Scientist: The target is dephospho-CoA kinase from Aquificaceae, and the binder is a nanobody.

Target sequence: MQYDWKKYEDKLKALREFLEKADALSPEVEAKLYLPGEEGAEKDAKVPYILLCYYTKENVCHKRKIELFEYYLQEDLKDLISKITSMAEEFAMEIEHSEYGGG

Starting nanobody: QVQLQESGGGLVQAGGSLRLSCAASGNTSGINRMGWYRQAPGKEREFVAAIVLEDITAYADSVKGRFTISRDNAKNTVYLQMNSLKPEDTAVYYCASSRRGYWGQGTQVTVSS

The predicted pose of the binder on its target:
Amino acid sequence: MQYDWKKYEDKLKALREFLEKADALSPEVEAKLYLPGEEGAEKDAKVPYILLCYYTKENVCHKRKIELFEYYLQEDLKDLISKITSMAEEFAMEIEHSEYGGG
Amino acid sequence: QVQLQESGGGLVQAGGSLRLSCAASGNTSGINRMGWYRQAPGKEREFVAAIVLEDITAYADSVKGRFTISRDNAKNTVYLQMNSLKPEDTAVYYCASSRRGYWGQGTQVTVSS
């Protein structure tokens, strides 16, 4: 699963810019890109990942990590963003249906 | 600050089509994502479709290939074209923005068999 993610640096920059510009991927889910070795990233991260945060009424974040395996970065950027948006919406529905992610 | 107004719901026979509209008004700057959600009586709300920025779309599997979301930024309006409607598509349809707390009031879609 580990790969040379740095060869996708331009796509990763574009993805980060998109996530910052979109602000959120669903009404309650925000998303942030982390690169291995970056400040704030998990110390043992081997590949880039997106951290989803579903915010509850108490402003508590329920988290889910989407590891960006190489096949994600080989896709067209618009298709990748569409997949991430779908995953964020599925995450939101899972929280809401499992008895009060938002409380 | 932002108001969302759904329209276009109604009664339609199975196999038919409807087009829903969601018009945004008020302070709409910074709204970069709009989505459609639906809730049938006695069921949990579910995601239907979203459009992010100008033209990036996502769909629930249950509507893929039948529903199309689109956006007219000049009118601050998002559309949901619903084709090949089924009785299980019957629900109140809501639009919502990426910002928390901005939901429309809903529009009823009823699909008769």

What is the site like?

Colleague: It spans helices and a neighboring loop, target K21 to E28. Numbering is sequential along each chain, with no antibody scheme. All structures and binding outcomes here are computed predictions, not assay measurements.

Scientist: What happens with S97E/R100Y in CDR3?

Colleague: Predicted binding is much weaker. Binder S97 grazes target P27, and binder R100 rests on target Y55. The variant has no reliable pose, so its contacts cannot explain the loss.

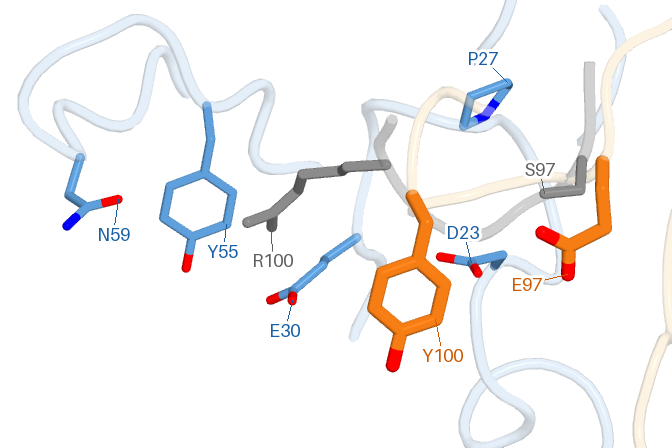
S97E/R100Y near target P27 and Y55, with old side chains gray, new ones orange and target residues blue. These views use one predicted model apiece and draw its polar contacts as dashes; the discussion ignores those that don't recur across predictions.

Scientist: And N32H/A58V/S98G, one in each CDR?

Colleague: It comes out ahead in the prediction and becomes the baseline, the design that later steps build on. Binder A58 reaches only target T85, whereas valine covers target S82, T85 and S86, plausibly fitting that helix better. Binder H32 lies against target K21, replacing asparagine's hydrogen bond to its backbone, and G98 gives up serine's packing on target A24. No substitution can take sole credit.

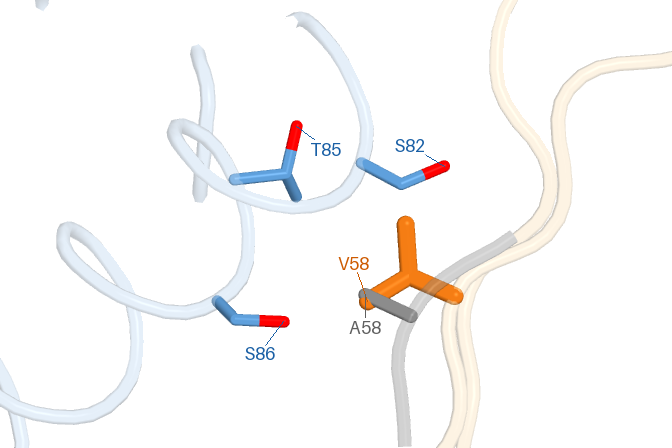
A58V beside target S82, T85 and S86.

Scientist: What about R33Q/G98P?

Colleague: The calculation heavily disfavors it. In CDR1, binder R33 forms a salt bridge with target E89 and a hydrogen bond to target L25's backbone. Glutamine is shorter and neutral, and proline restricts CDR3. Either might matter, but no dependable pose emerges.

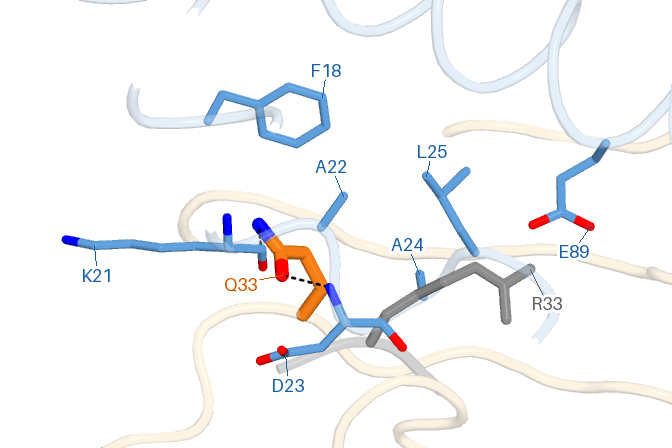
R33Q near target L25 and E89.

Scientist: How does D55P/R99P fare?

Colleague: It falls far behind in the prediction, with no settled placement. Binder D55 in CDR2 pairs with target K78, and binder R99 in CDR3 with target D23. Prolines can make neither salt bridge and may distort both loops.

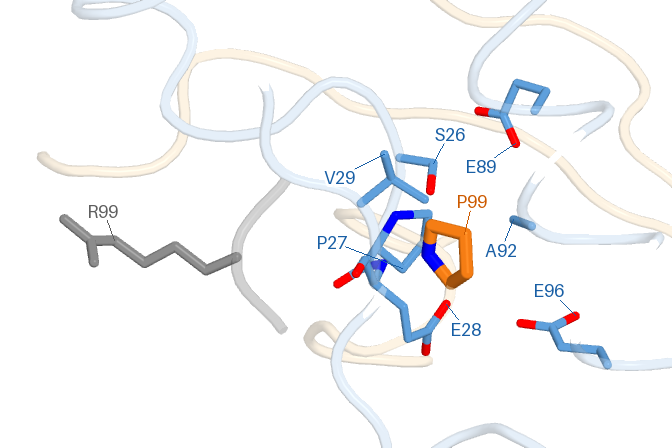
R99P laid onto the baseline pose, near target S26, P27 and E28.

Scientist: What does R33S/L53P/G98S do?

Colleague: It is predicted to weaken binding. Binder S33 only brushes target A22 and A24, losing arginine's bonds to target L25 and E89. Binder P53 retains packing on target F18 and K21 and adds A22, while binder S98 meets target A24. CDR2 also loses its bonds to target K78 and S82, so the added packing seems insufficient compensation.

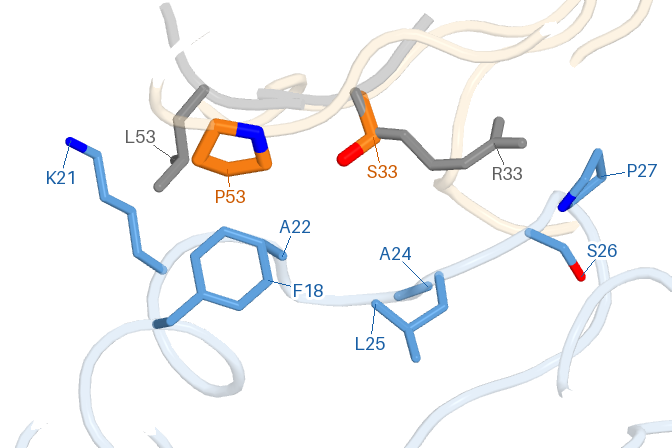
R33S and L53P near target F18, K21, A22 and A24.

Scientist: And I56Q/G98S?

Colleague: The predicted effect is strongly negative. Binder I56 in CDR2 sits against target K78 and I81, where a polar amide may suit the hydrocarbon surfaces poorly. Binder G98 only skims the target loop. Without a credible new pose, the cause stays uncertain.

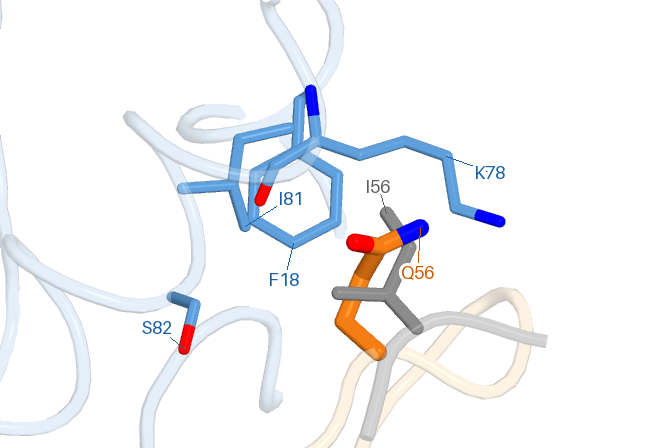
I56Q beside target K78, I81 and S82.

Scientist: What comes of D55E/G98H?

Colleague: Predicted binding is far weaker. Binder E55 keeps the negative charge but loses the salt bridge to target K78. Binder H98 presses on target D23, S26 and P27, where glycine makes little contact, and binder R45 loses its bridge to target E28. The extra bulk may shift the fit.

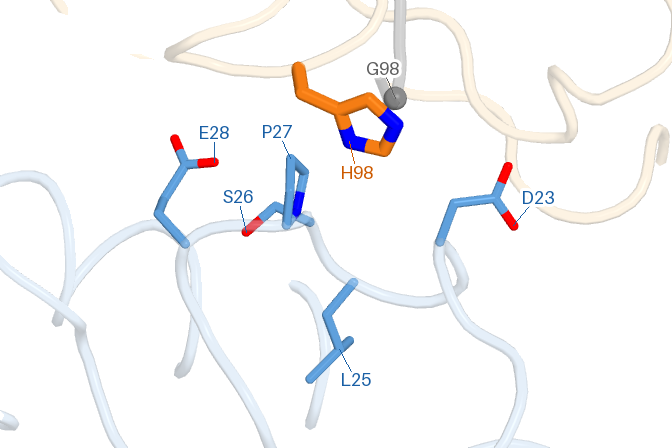
G98H near target D23, S26 and P27, with the old binder laid onto the new pose.

Scientist: How about R99G/G101R in CDR3?

Colleague: This step comes out behind in the prediction. Binder G99 loses arginine's bridge to target D23 and only grazes the loop, while R101 gains contact with target P27. Binder R100 picks up a bridge to target E96, but binder R33, Y37 and R45 lose contacts with target S26, P27 and E28, respectively, suggesting a looser hold on the loop.

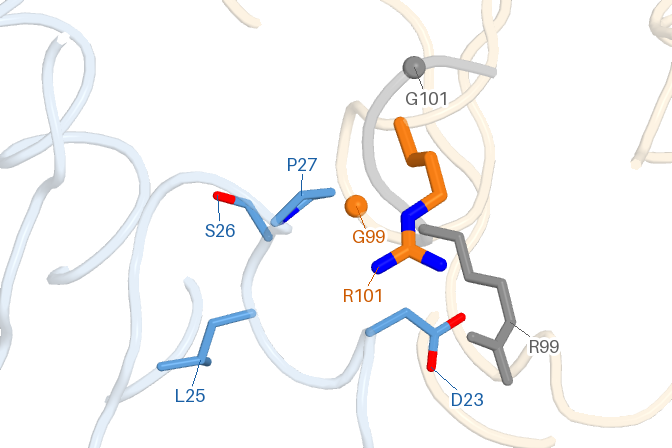
R99G/G101R near target D23 and P27, with the old binder laid onto the new pose.

Scientist: And V52Y/D55N/I56R in CDR2?

Colleague: It is predicted to weaken binding greatly. In the baseline, binder V52 touches target F18, and binder D55 and I56 both engage target K78. Removing an acid and adding arginine could repel that lysine, and tyrosine could crowd the patch, but the pose is too uncertain to tell.

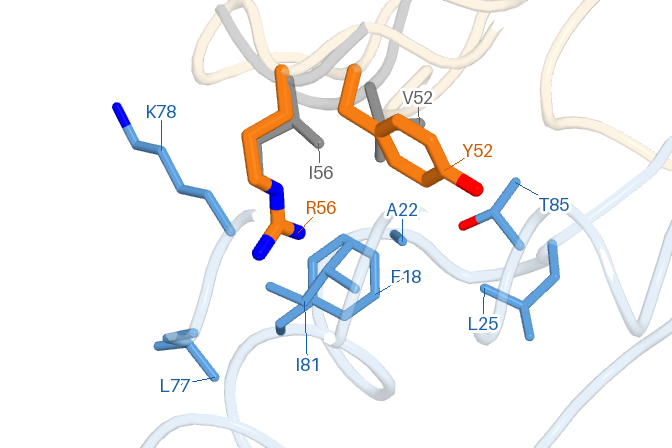
V52Y and I56R laid onto the baseline pose, near target F18, K78 and I81.

Scientist: What about M34L/R99G?

Colleague: Predicted binding is much stronger, and this becomes the baseline. In place of arginine's bridge to target D23, binder G99 makes backbone-to-backbone hydrogen bonds with target L25, S26 and E28. Binder H32 now bonds to target D23, although binder R33, E44 and R45 give up some polar contacts. Having no side chain may let glycine bring the backbones together. Yet R99G alongside G101R makes no such bonds, so context matters. Binder L34 in CDR1, like methionine before it, has no steady target contact but could act indirectly.

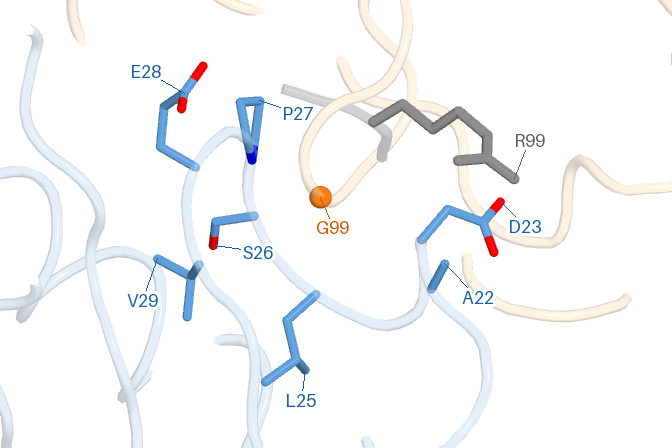
R99G beside target D23, L25, S26 and E28.

Scientist: How does R33K/I56F fare?

Colleague: The calculation strongly disfavors it and finds no reliable pose. Lysine keeps the charge but may not reproduce binder R33's fit against target L25 and E89. Phenylalanine stays hydrophobic but may be too bulky for binder I56's place against target K78, I81 and S82.

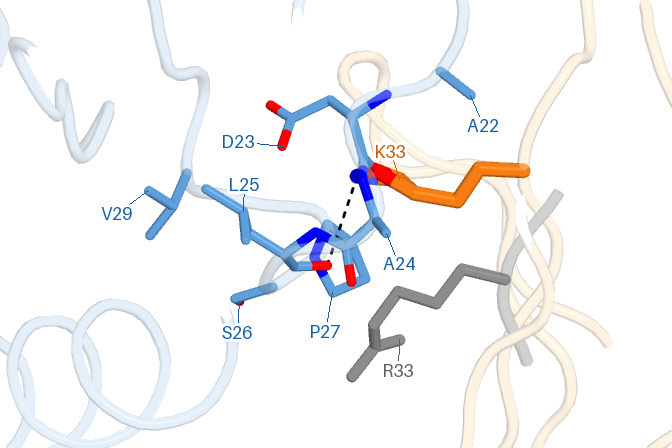
R33K near target A24, L25 and S26.

Scientist: And R33G/L53Y?

Colleague: It lands far behind in the prediction. Glycine removes the binder side chain that reaches target E89, and tyrosine enlarges one that lies on target F18 and K21. The new placement is unresolved, so their effects cannot be traced.

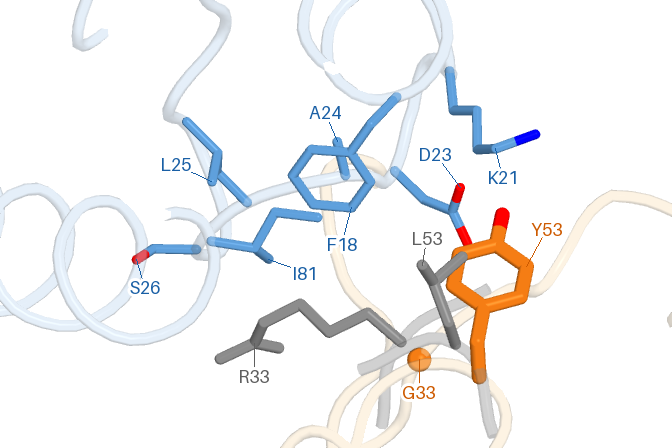
R33G/L53Y laid onto the baseline pose, near target F18, K21 and L25.

Scientist: What does H32Y/G99R do?

Colleague: The predicted effect is negative. Binder Y32 keeps contact with target K21 but loses histidine's bonds to target D23. Binder R99 loses glycine's backbone bonds without recovering its former salt bridge. Binder R33 and R45 regain bonds to the target loop, apparently too little to compensate.

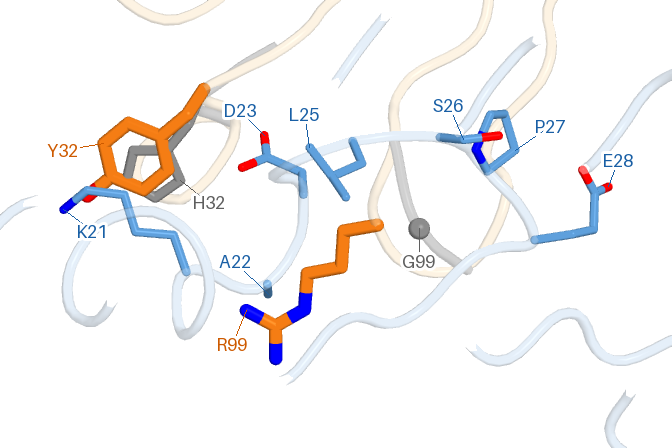
H32Y/G99R near target K21, D23, L25 and S26.

Scientist: What about L53I/T57S in CDR2?

Colleague: Predicted binding is much weaker. Binder I53 still meets target F18 and K21, and S57 loses only a faint touch on target S82, which hardly explains the drop. Farther away, binder R33 gains loop contacts while G99 loses its bonds to target L25 and E28, so the nanobody may sit differently.

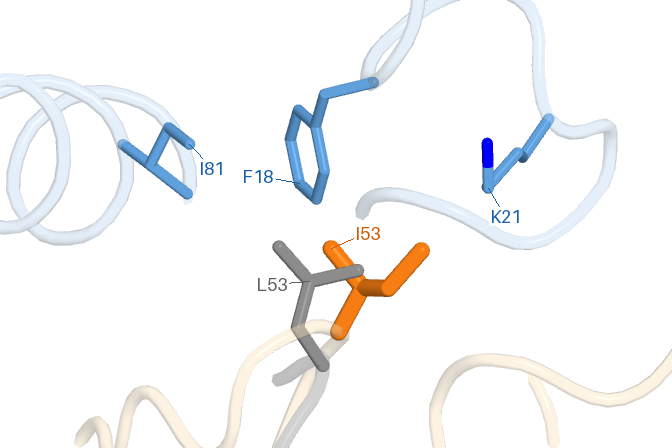
L53I beside target F18, K21 and I81.

Scientist: And G30S/R33Y in CDR1?

Colleague: It is favored by the calculation and becomes the baseline. Binder Y33 replaces the salt bridge to target E89 with a hydrogen bond, and extends packing from target L25 alone to A24 through P27. Its ring seems to suit the loop while its hydroxyl satisfies the acid. Binder F47 and V52 also gain contact with target M93 and T85, respectively. Binder position 30 only grazes target D23 either way, so tyrosine is the likelier contributor, though it is not isolated.

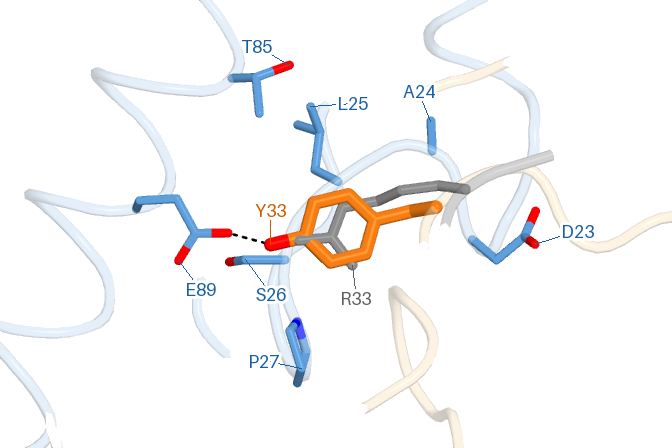
R33Y beside target A24 through P27 and E89.

Scientist: How does S30G/G98S/G99E fare?

Colleague: It is predicted to weaken binding sharply, and no trustworthy pose results. Binder S30 and G98 make only light contacts, but G99 bonds to the target's backbone. Glutamate there would add bulk and negative charge near target E28, a plausible mismatch.

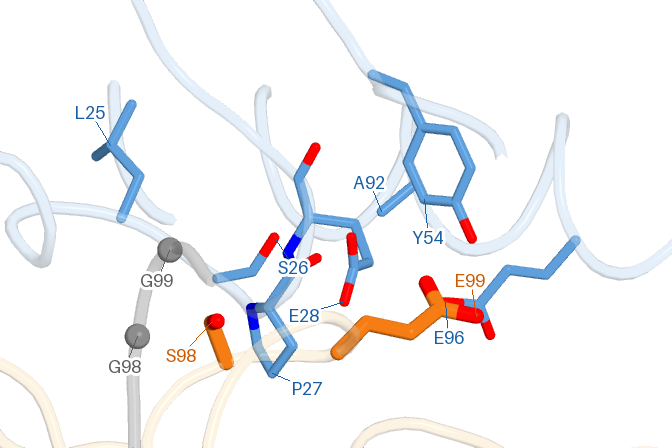
G98S and G99E laid onto the baseline pose, near target L25 through E28.

Scientist: What comes of S97V/G99Y?

Colleague: It comes out far behind in the prediction. Binder V97, like serine, scarcely reaches target P27. Binder Y99 lies against target E30 and Y55 but loses glycine's backbone bonds, and binder H32 lets go of target D23. A new backbone bond from binder R100 to target P27 apparently cannot offset that.

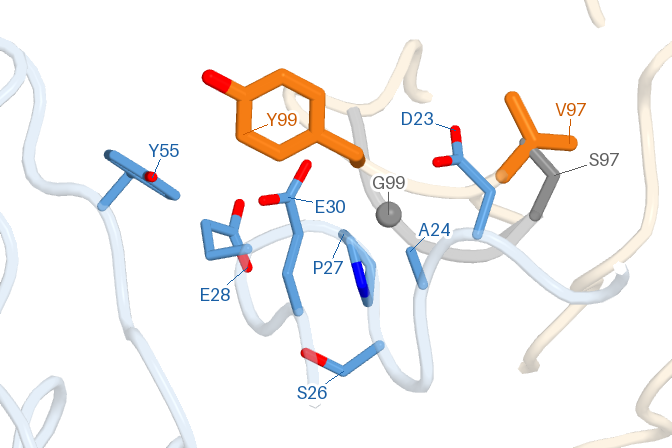
S97V/G99Y near target P27, E30 and Y55.

Scientist: And H32S/D55E/G99H?

Colleague: The predicted effect is large and negative. Binder S32 keeps the hydrogen bonds to target D23 but loses histidine's packing, and binder E55 retains the bridge to target K78. Binder H99 touches target D23 and bonds to target E30, again at the expense of the backbone pairing, which may be the main cost.

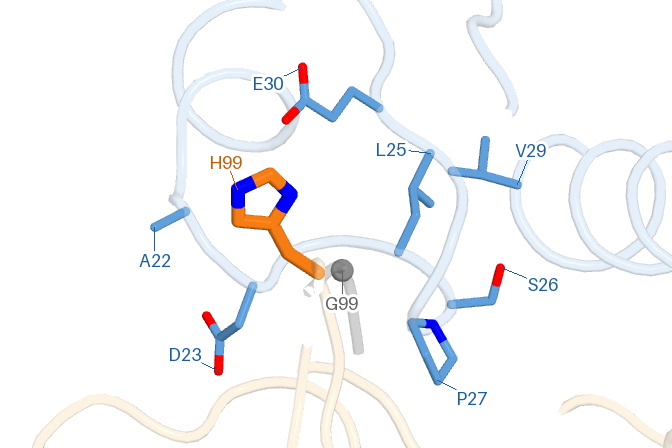
G99H near target D23, L25, S26 and E30.

Scientist: Which design is best overall?

Colleague: The one carrying G30S/N32H/R33Y/M34L/A58V/S98G/R99G. Its predicted binding is much stronger than the starting nanobody's, and its interface is modelled with confidence.

Final sequence: QVQLQESGGGLVQAGGSLRLSCAASGNTSSIHYLGWYRQAPGKEREFVAAIVLEDITVYADSVKGRFTISRDNAKNTVYLQMNSLKPEDTAVYYCASGGRGYWGQGTQVTVSS

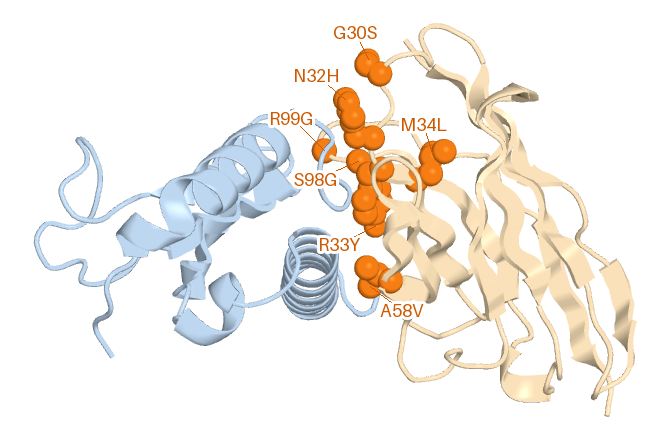
The whole final complex, with the target pale blue, the binder pale orange and side chains that differ from the start as orange spheres.

Scientist: So what does this target want from a binder?

Colleague: The predictions favor a close fit along the target loop. That means glycine at binder 99 for backbone pairing with target L25, S26 and E28, histidine at binder 32 for target K21 and D23, and tyrosine at binder 33 to cover the loop and reach target E89.

On the helices, they favor aliphatic side chains: binder V52 and L53 on target F18, binder I56 on target K78 and I81, and binder V58 around target T85. Binder D55 supplies an acid for target K78. The framework takes part too, with binder Y37, F47 and W103 covering target P27, E89 and M93, and binder R45 engaging target E96 and H97.

The calculations disfavor variants that add side chains at binder 98 or 99, shorten 33, put polar or bulky residues at 56, or introduce CDR prolines. Even conservative swaps can fare poorly. Every step combines substitutions, so these preferences for individual positions remain inferences.